Target, NAD-dependent DNA ligase: MLALINRRERQILLHSCIYYELDKNIISDYQFDMWSKELVELMEAYHNEFKASEYYSEFKEFTGSSGAFLNYRLLYDKACQMAKKYG

Starting design, a 92-residue minibinder: GDLAELKSLFRKIKSRSSELLALLKDDASDDDDVQRLIREIHSYHLQTDAVGERDKSPGVQAQYAEIADYLRRILKILAKLYNARMARRRAQ

Here is the predicted structure of the unmutated complex.
């Protein structure tokens, strides 16, 4: 579960940065919402793995409603690369 | 009922978003007030989504869509201001 939590954290940060910082949208709002709900469920069900996750401090108060107030600029360079490649 | 609940939530969302916007434009504003408003907006957002999920009637769905559209637009503005503010405070 740790690897899945890490991947979802990274995906949500990257796509939040693409959406809010770069004003682009590579994935649908539906896909983003599904990943967000899944992560919240994983955080609750596997809280020890969540505490060990790469972006634990960034997601401690994440409710799944939006990525607007996440520290998504941590992945700014990667977000730019993805937006350029897929945008 | 559910429609009245959405109308009440929408008023609260607009009010808290306007307050947060004003605080984010004020460099002297209290970080605790900013975080409180963010938590309130998240709470109302989750409640709005819960109503939209449980009540599929056309009137409720139309009101839900209006709120969702407002949130989409205002969160783009708020996110940029918030992240710029946090970057400045981390540099201090």
């Amino acid at each position: 579960m740790l690897a899945l939590i890490n991947r979802r954290e990274r995906q949500i940060l990257l796509h939040s940065c693409i959406y809010y910082e770069l004003d682009k949208n590579i994935i649908s709002d539906y896909q983003f919402d599904m990943w967000s709900k899944e992560l919240v469920e994983l955080m609750e069900a596997y809280h020890n793995e969540f505490k060990a996750s790469e972006y634990y401090s960034e997601f401690k108060e994440f409710t799944g409603s939006s990525g607007a107030f996440l520290n998504y600029r941590l992945l700014y360079d990667k977000a730019c690369q993805m937006a350029k490649k897929y945008g | 009922g559910d429609l009245a609940e959405l109308k009440s939530l929408f008023r609260k969302i607009k009010s808290r978003s306007s307050e947060l916007l004003a605080l984010l434009k004020d460099d002297a504003s209290d970080d605790d007030d900013v975080q409180r408003l963010i938590r309130e907006i998240h709470s109302y957002h989750l409640q709005t989504d819960a109503v939209g999920e449980r009540d599929k009637s056309p009137g409720v769905q139309a009101q839900y869509a209006e709120i969702a559209d407002y949130l989409r637009r205002i969160l783009k503005i708020l996110a940029k201001l918030y992240n710029a503010r946090m970057a400045r405070r981390r540099a201090q």

The site combines the target's loop residues D23, E61, T63, S65, S66 and A68 through N71 with its helical residues Y19 through E21, Y72 and R73. Three binder helices supply the contacts. Below, target residues are always marked as such, and all others belong to the binder. Every structure and binding outcome here is computed rather than measured.

Problem: The starting design is the first running best. What does L75I+K76E, in helix 3, do to it?

Solution: Predicted binding is much weaker. L75 originally rests against target A68 and F69, while K76 lies along target Y19 and Y20 and forms a salt bridge with target D23. Glutamate may repel that aspartate, but the mutant cannot be placed reliably, and neither mutation is isolated.

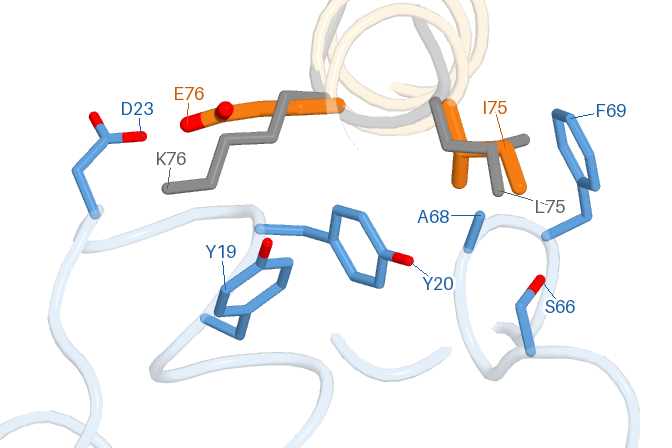
L75I+K76E overlaid on the earlier pose near target Y19, Y20, D23 and F69, with old side chains gray, new ones orange and target residues blue. Each close-up shows one of several predicted models, with close polar atoms joined by dashes; the description keeps to bonds found in a majority of the models.

Problem: How does L20F+R72N, in helices 1 and 3, compare?

Solution: It is a poorer predicted binder. Beforehand, L20 touches target F69, and R72 only grazes target Y19 and D29. With no dependable model of the new complex, the cause is unclear.

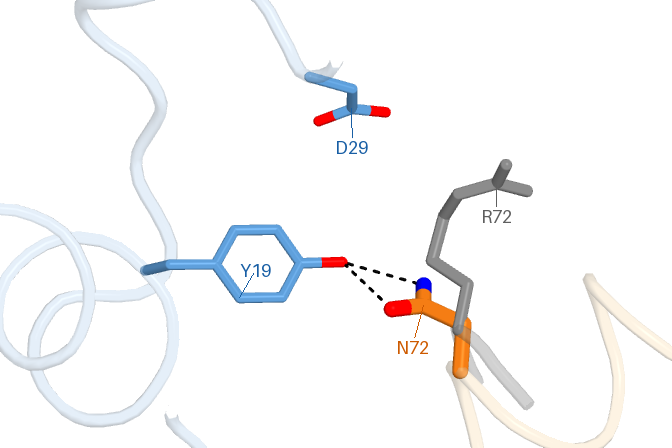
R72N beside target Y19 and D29.

Problem: What follows from I38F+R90Y, in helices 2 and 3?

Solution: The mutant underperforms badly in silico, and its placement is uncertain. Phenylalanine may crowd target F69 where I38 fits, or tyrosine may fail to replace R90's hydrogen bond to target N71.

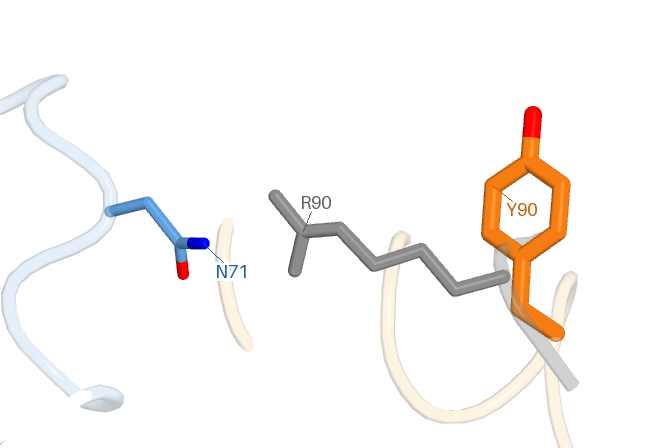
R90Y overlaid on the earlier pose near target N71.

Problem: What does L75A do alone?

Solution: It is predicted to be very harmful. No reliable complex emerges, but alanine is probably too short to fill leucine's space against target A68 and F69.

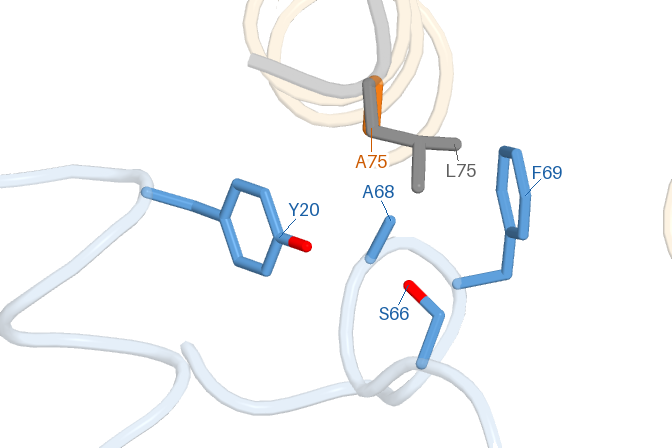
L75A with target Y20, S66, A68 and F69.

Problem: How does L20K+R90Q fare?

Solution: It is predicted to bind far worse, with no clear binding geometry. Lysine brings a charge to a nonpolar contact with target F69, a plausible penalty, though altering R90's link to target N71 may contribute.

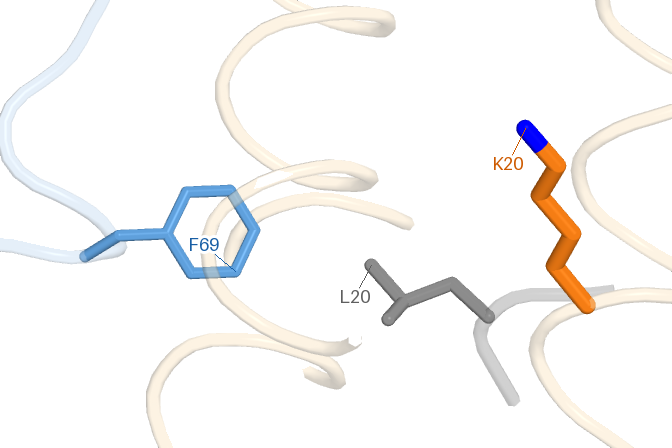
L20K overlaid on the earlier pose near target F69.

Problem: What is the effect of L78Y, in helix 3?

Solution: Predicted binding weakens sharply. L78 sits against target F69, and the larger, hydroxyl-tipped tyrosine may not fit there. Its new contacts cannot be assigned.

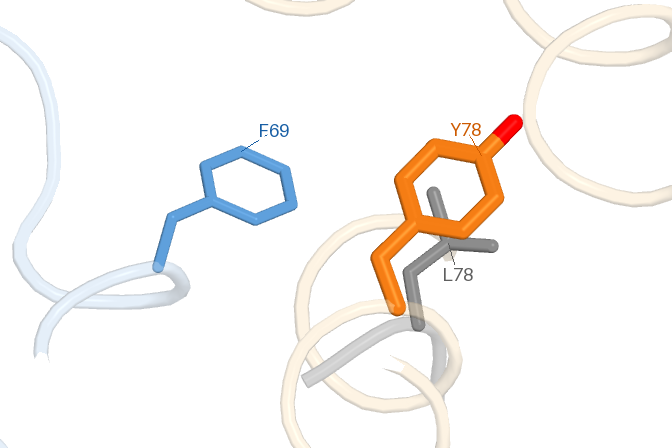
L78Y beside target F69.

Problem: What happens with L20K+L78E?

Solution: This is a far poorer predicted binder, without a settled pose. Both leucines flank target F69, and burying charges around that ring would probably cost them their favorable contact with water.

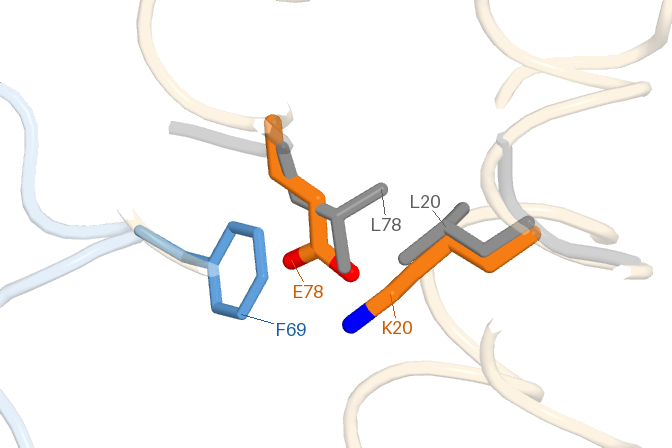
L20K+L78E overlaid on the earlier pose around target F69.

Problem: Where does L46S+L75I, in helices 2 and 3, stand?

Solution: It underperforms heavily in silico, leaving the complex uncertain. Serine may lose L46's packing against target T63 and S65, while isoleucine, branched nearer the backbone, may fit target A68 and F69 poorly. Either could be responsible.

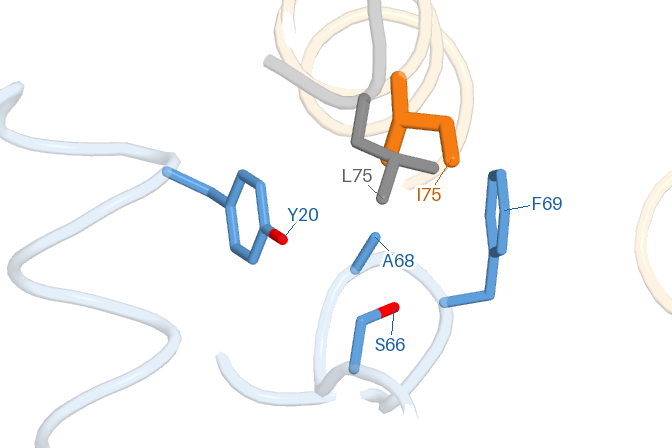
L75I with target Y20, S66, A68 and F69.

Problem: What comes of L20F+A87S, in helices 1 and 3?

Solution: The pair is predicted to be harmless, but is not kept. F20 retains leucine's contact with target F69. S87 hydrogen-bonds to target R73 where alanine has no lasting contact, and R90 gains packing against target N71, without net benefit. This tolerance suggests that R72N is the liability in L20F+R72N, unless A87S compensates here.

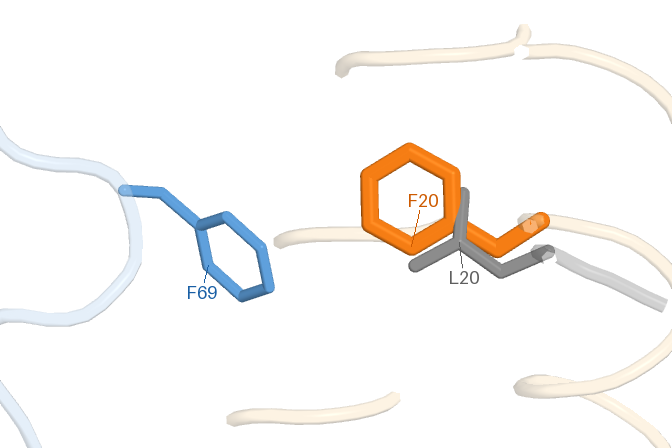
L20F beside target F69.

Problem: How does the loop mutation D55N fare?

Solution: Predicted binding is about the same, and the running best stays. Neither aspartate nor its neutral counterpart steadily touches the target.

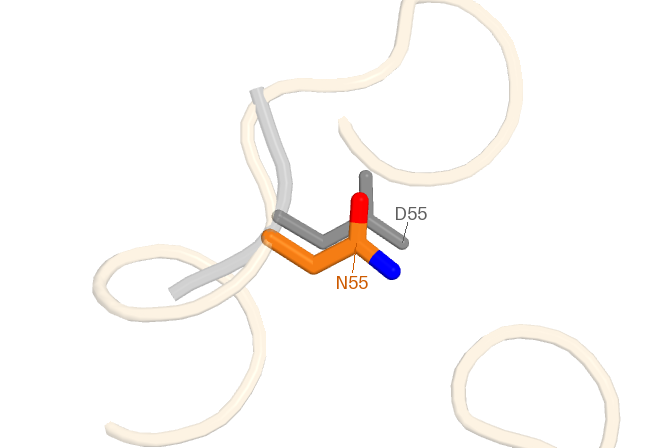
D55N, with no target residue close enough to draw.

Problem: What does L20N+K76A do?

Solution: The mutant is predicted to bind much worse and has no trustworthy pose. Polar asparagine probably suits target F69 poorly, and alanine cannot reproduce K76's salt bridge to target D23. Their separate costs are unknown.

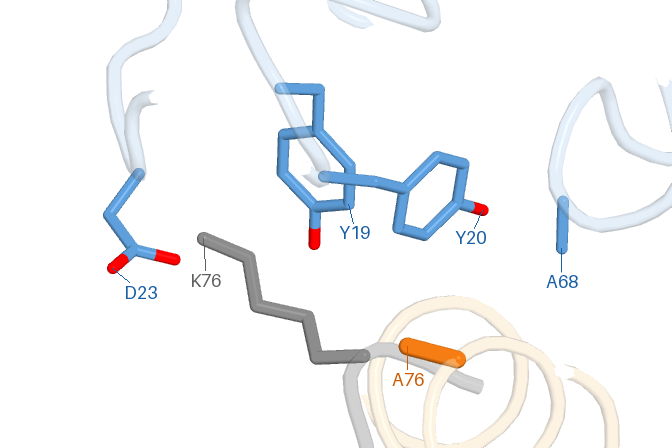
K76A with target Y19, Y20, D23 and A68.

Problem: How does I38V+N83H, in helices 2 and 3, compare?

Solution: It outperforms the running best in silico and replaces it. V38 keeps isoleucine's contact with target F69. Like N83, H83 touches and hydrogen-bonds to target Y72, but it adds packing against target F69, hydrogen bonds to the backbone of target A68 and L70, and a bond from its own backbone to target R73. R90's hydrogen bond to target N71 disappears. Histidine's flat, polar ring plausibly explains the gain, though a contribution from V38 cannot be separated out.

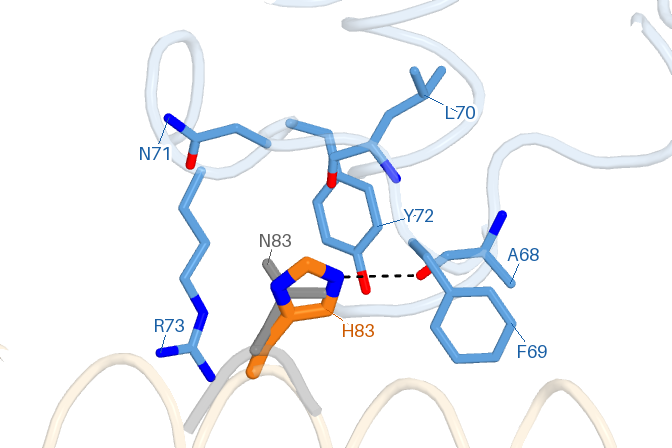
N83H with target A68, F69, L70, Y72 and R73.

Problem: With I38V+N83H carried forward, what does L46I+A79G do?

Solution: Predicted binding is far weaker, and the new contacts are unresolved. A79, in helix 3, nestles against target Y20 and A68. Glycine removes its methyl group and may loosen the helix, while isoleucine may disturb L46's fit at target T63 and S65.

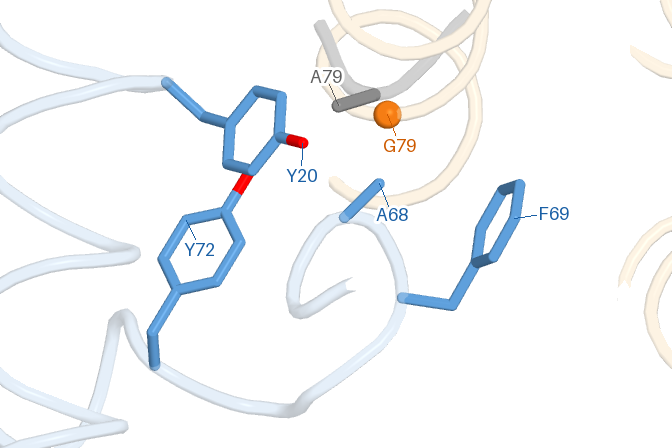
A79G with target Y20, A68, F69 and Y72.

Problem: What is the effect of H42D, in helix 2?

Solution: Predicted binding is much stronger, and this mutant becomes the running best. H42 hydrogen-bonds to target S65 and touches target F69. D42 gives up the ring contact, hydrogen-bonds to both target T63 and S65, and fits against that threonine. R39 also gains a salt bridge with target E61. The compact carboxylate probably suits the loop's hydroxyl groups and may help helix 2 settle against it.

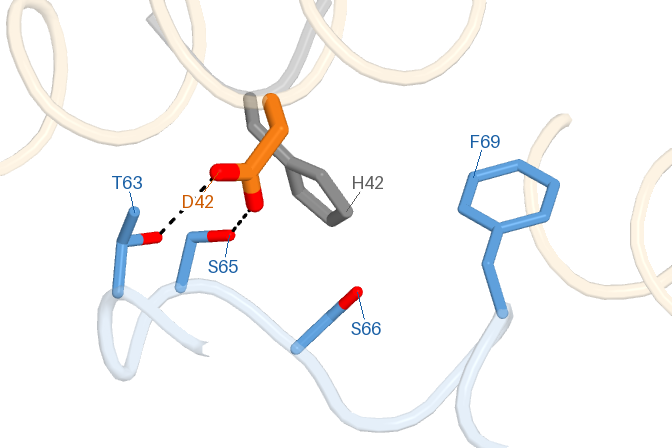
H42D with target T63, S65, S66 and F69.

Problem: With H42D also retained, what does D55N do?

Solution: It is again predicted to be harmless and is not adopted. The position still has no lasting target contact with either side chain.

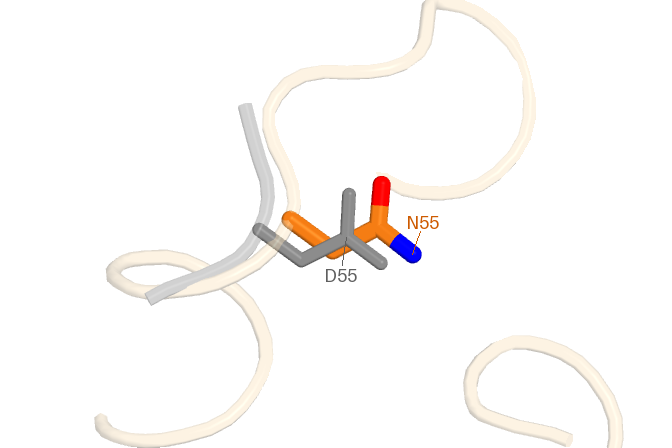
D55N, with no target residue within drawing range.

Problem: What about F10H+D55N, in helix 1 and a loop?

Solution: The mutant roughly matches the running best in silico and is set aside. Neither position steadily engages the target before or after, which probably explains the tolerance.

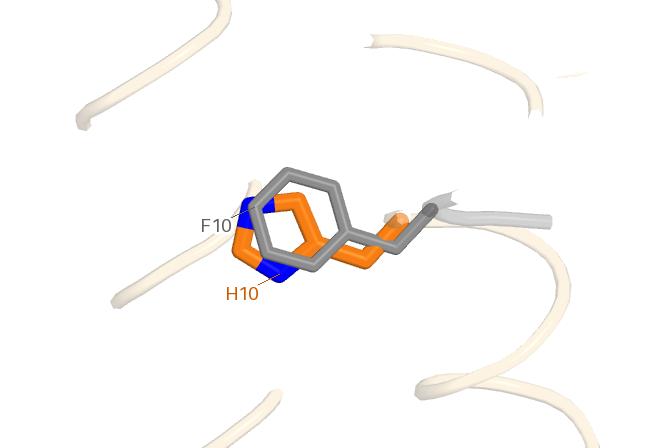
F10H, with no target residue near enough to show.

Problem: How does I67V, in helix 3, fare?

Solution: It is predicted to bind about equally well and is not kept. Neither residue has a persistent target contact. L20 loses its contact with target F69 at no evident cost.

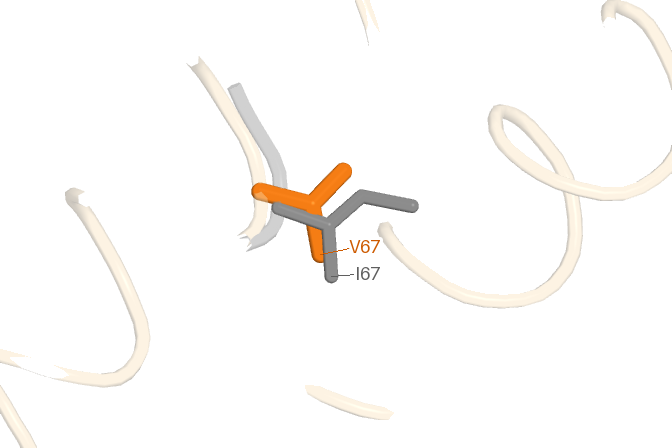
I67V, with no target residue close enough to appear.

Problem: What follows from L46A+A79L?

Solution: The pair is predicted to be very harmful, and no convincing complex results. Alanine may leave a gap where L46 meets target T63, and leucine may overfill A79's space against target Y20 and A68.

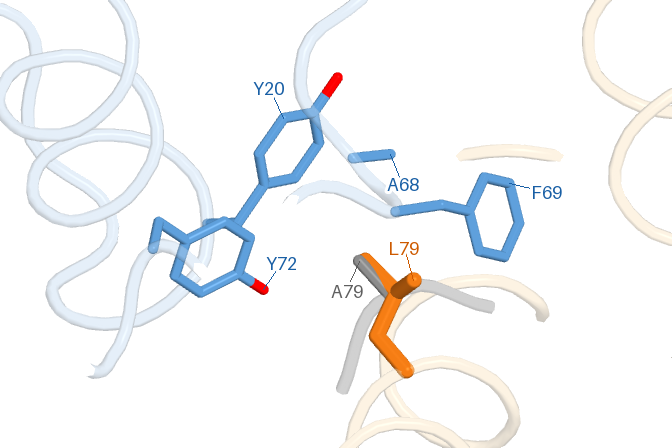
A79L with target Y20, A68, F69 and Y72.

The overall best is I38V+H42D+N83H, a far better predicted binder than the start, with a confidently modelled interface: GDLAELKSLFRKIKSRSSELLALLKDDASDDDDVQRLVREIDSYHLQTDAVGERDKSPGVQAQYAEIADYLRRILKILAKLYHARMARRRAQ

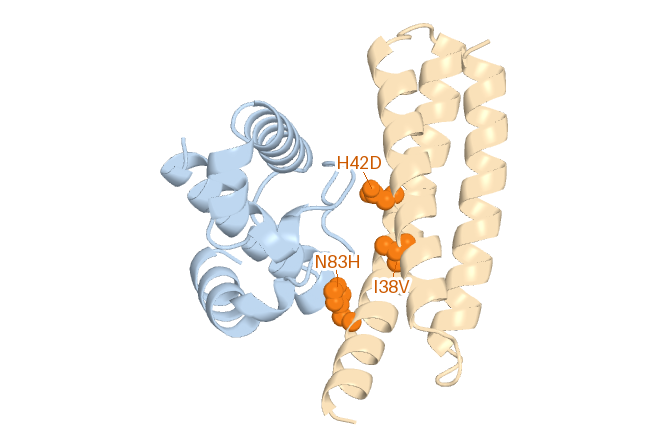
The final complex, with the target pale blue, the binder pale orange and the side chains from I38V+H42D+N83H as orange spheres.

The predictions favor a close-fitting, largely nonpolar pocket for target F69, built from L20, V38, L75, L78 and Y82. Leucine is preferred over alanine at 75 and over tyrosine at 78, while position 20 appears to accept phenylalanine.

Around this pocket, they favor matched polar partners. The clearest is aspartate at 42, facing the hydroxyls of target T63 and S65. Histidine at 83, tested only alongside V38, reaches the target's loop backbone and target Y72. Positive side chains meet the acidic edges: R39 pairs with target E61, and K76 and K80 with target D23.

They argue against charged or polar replacements for the pocket leucines, removing lysine at 76, replacing leucine at 46, and shrinking or enlarging alanine at 79, although these warnings all rest on paired mutations. The mutations tried away from the interface, at 10, 55 and 67, make little predicted difference.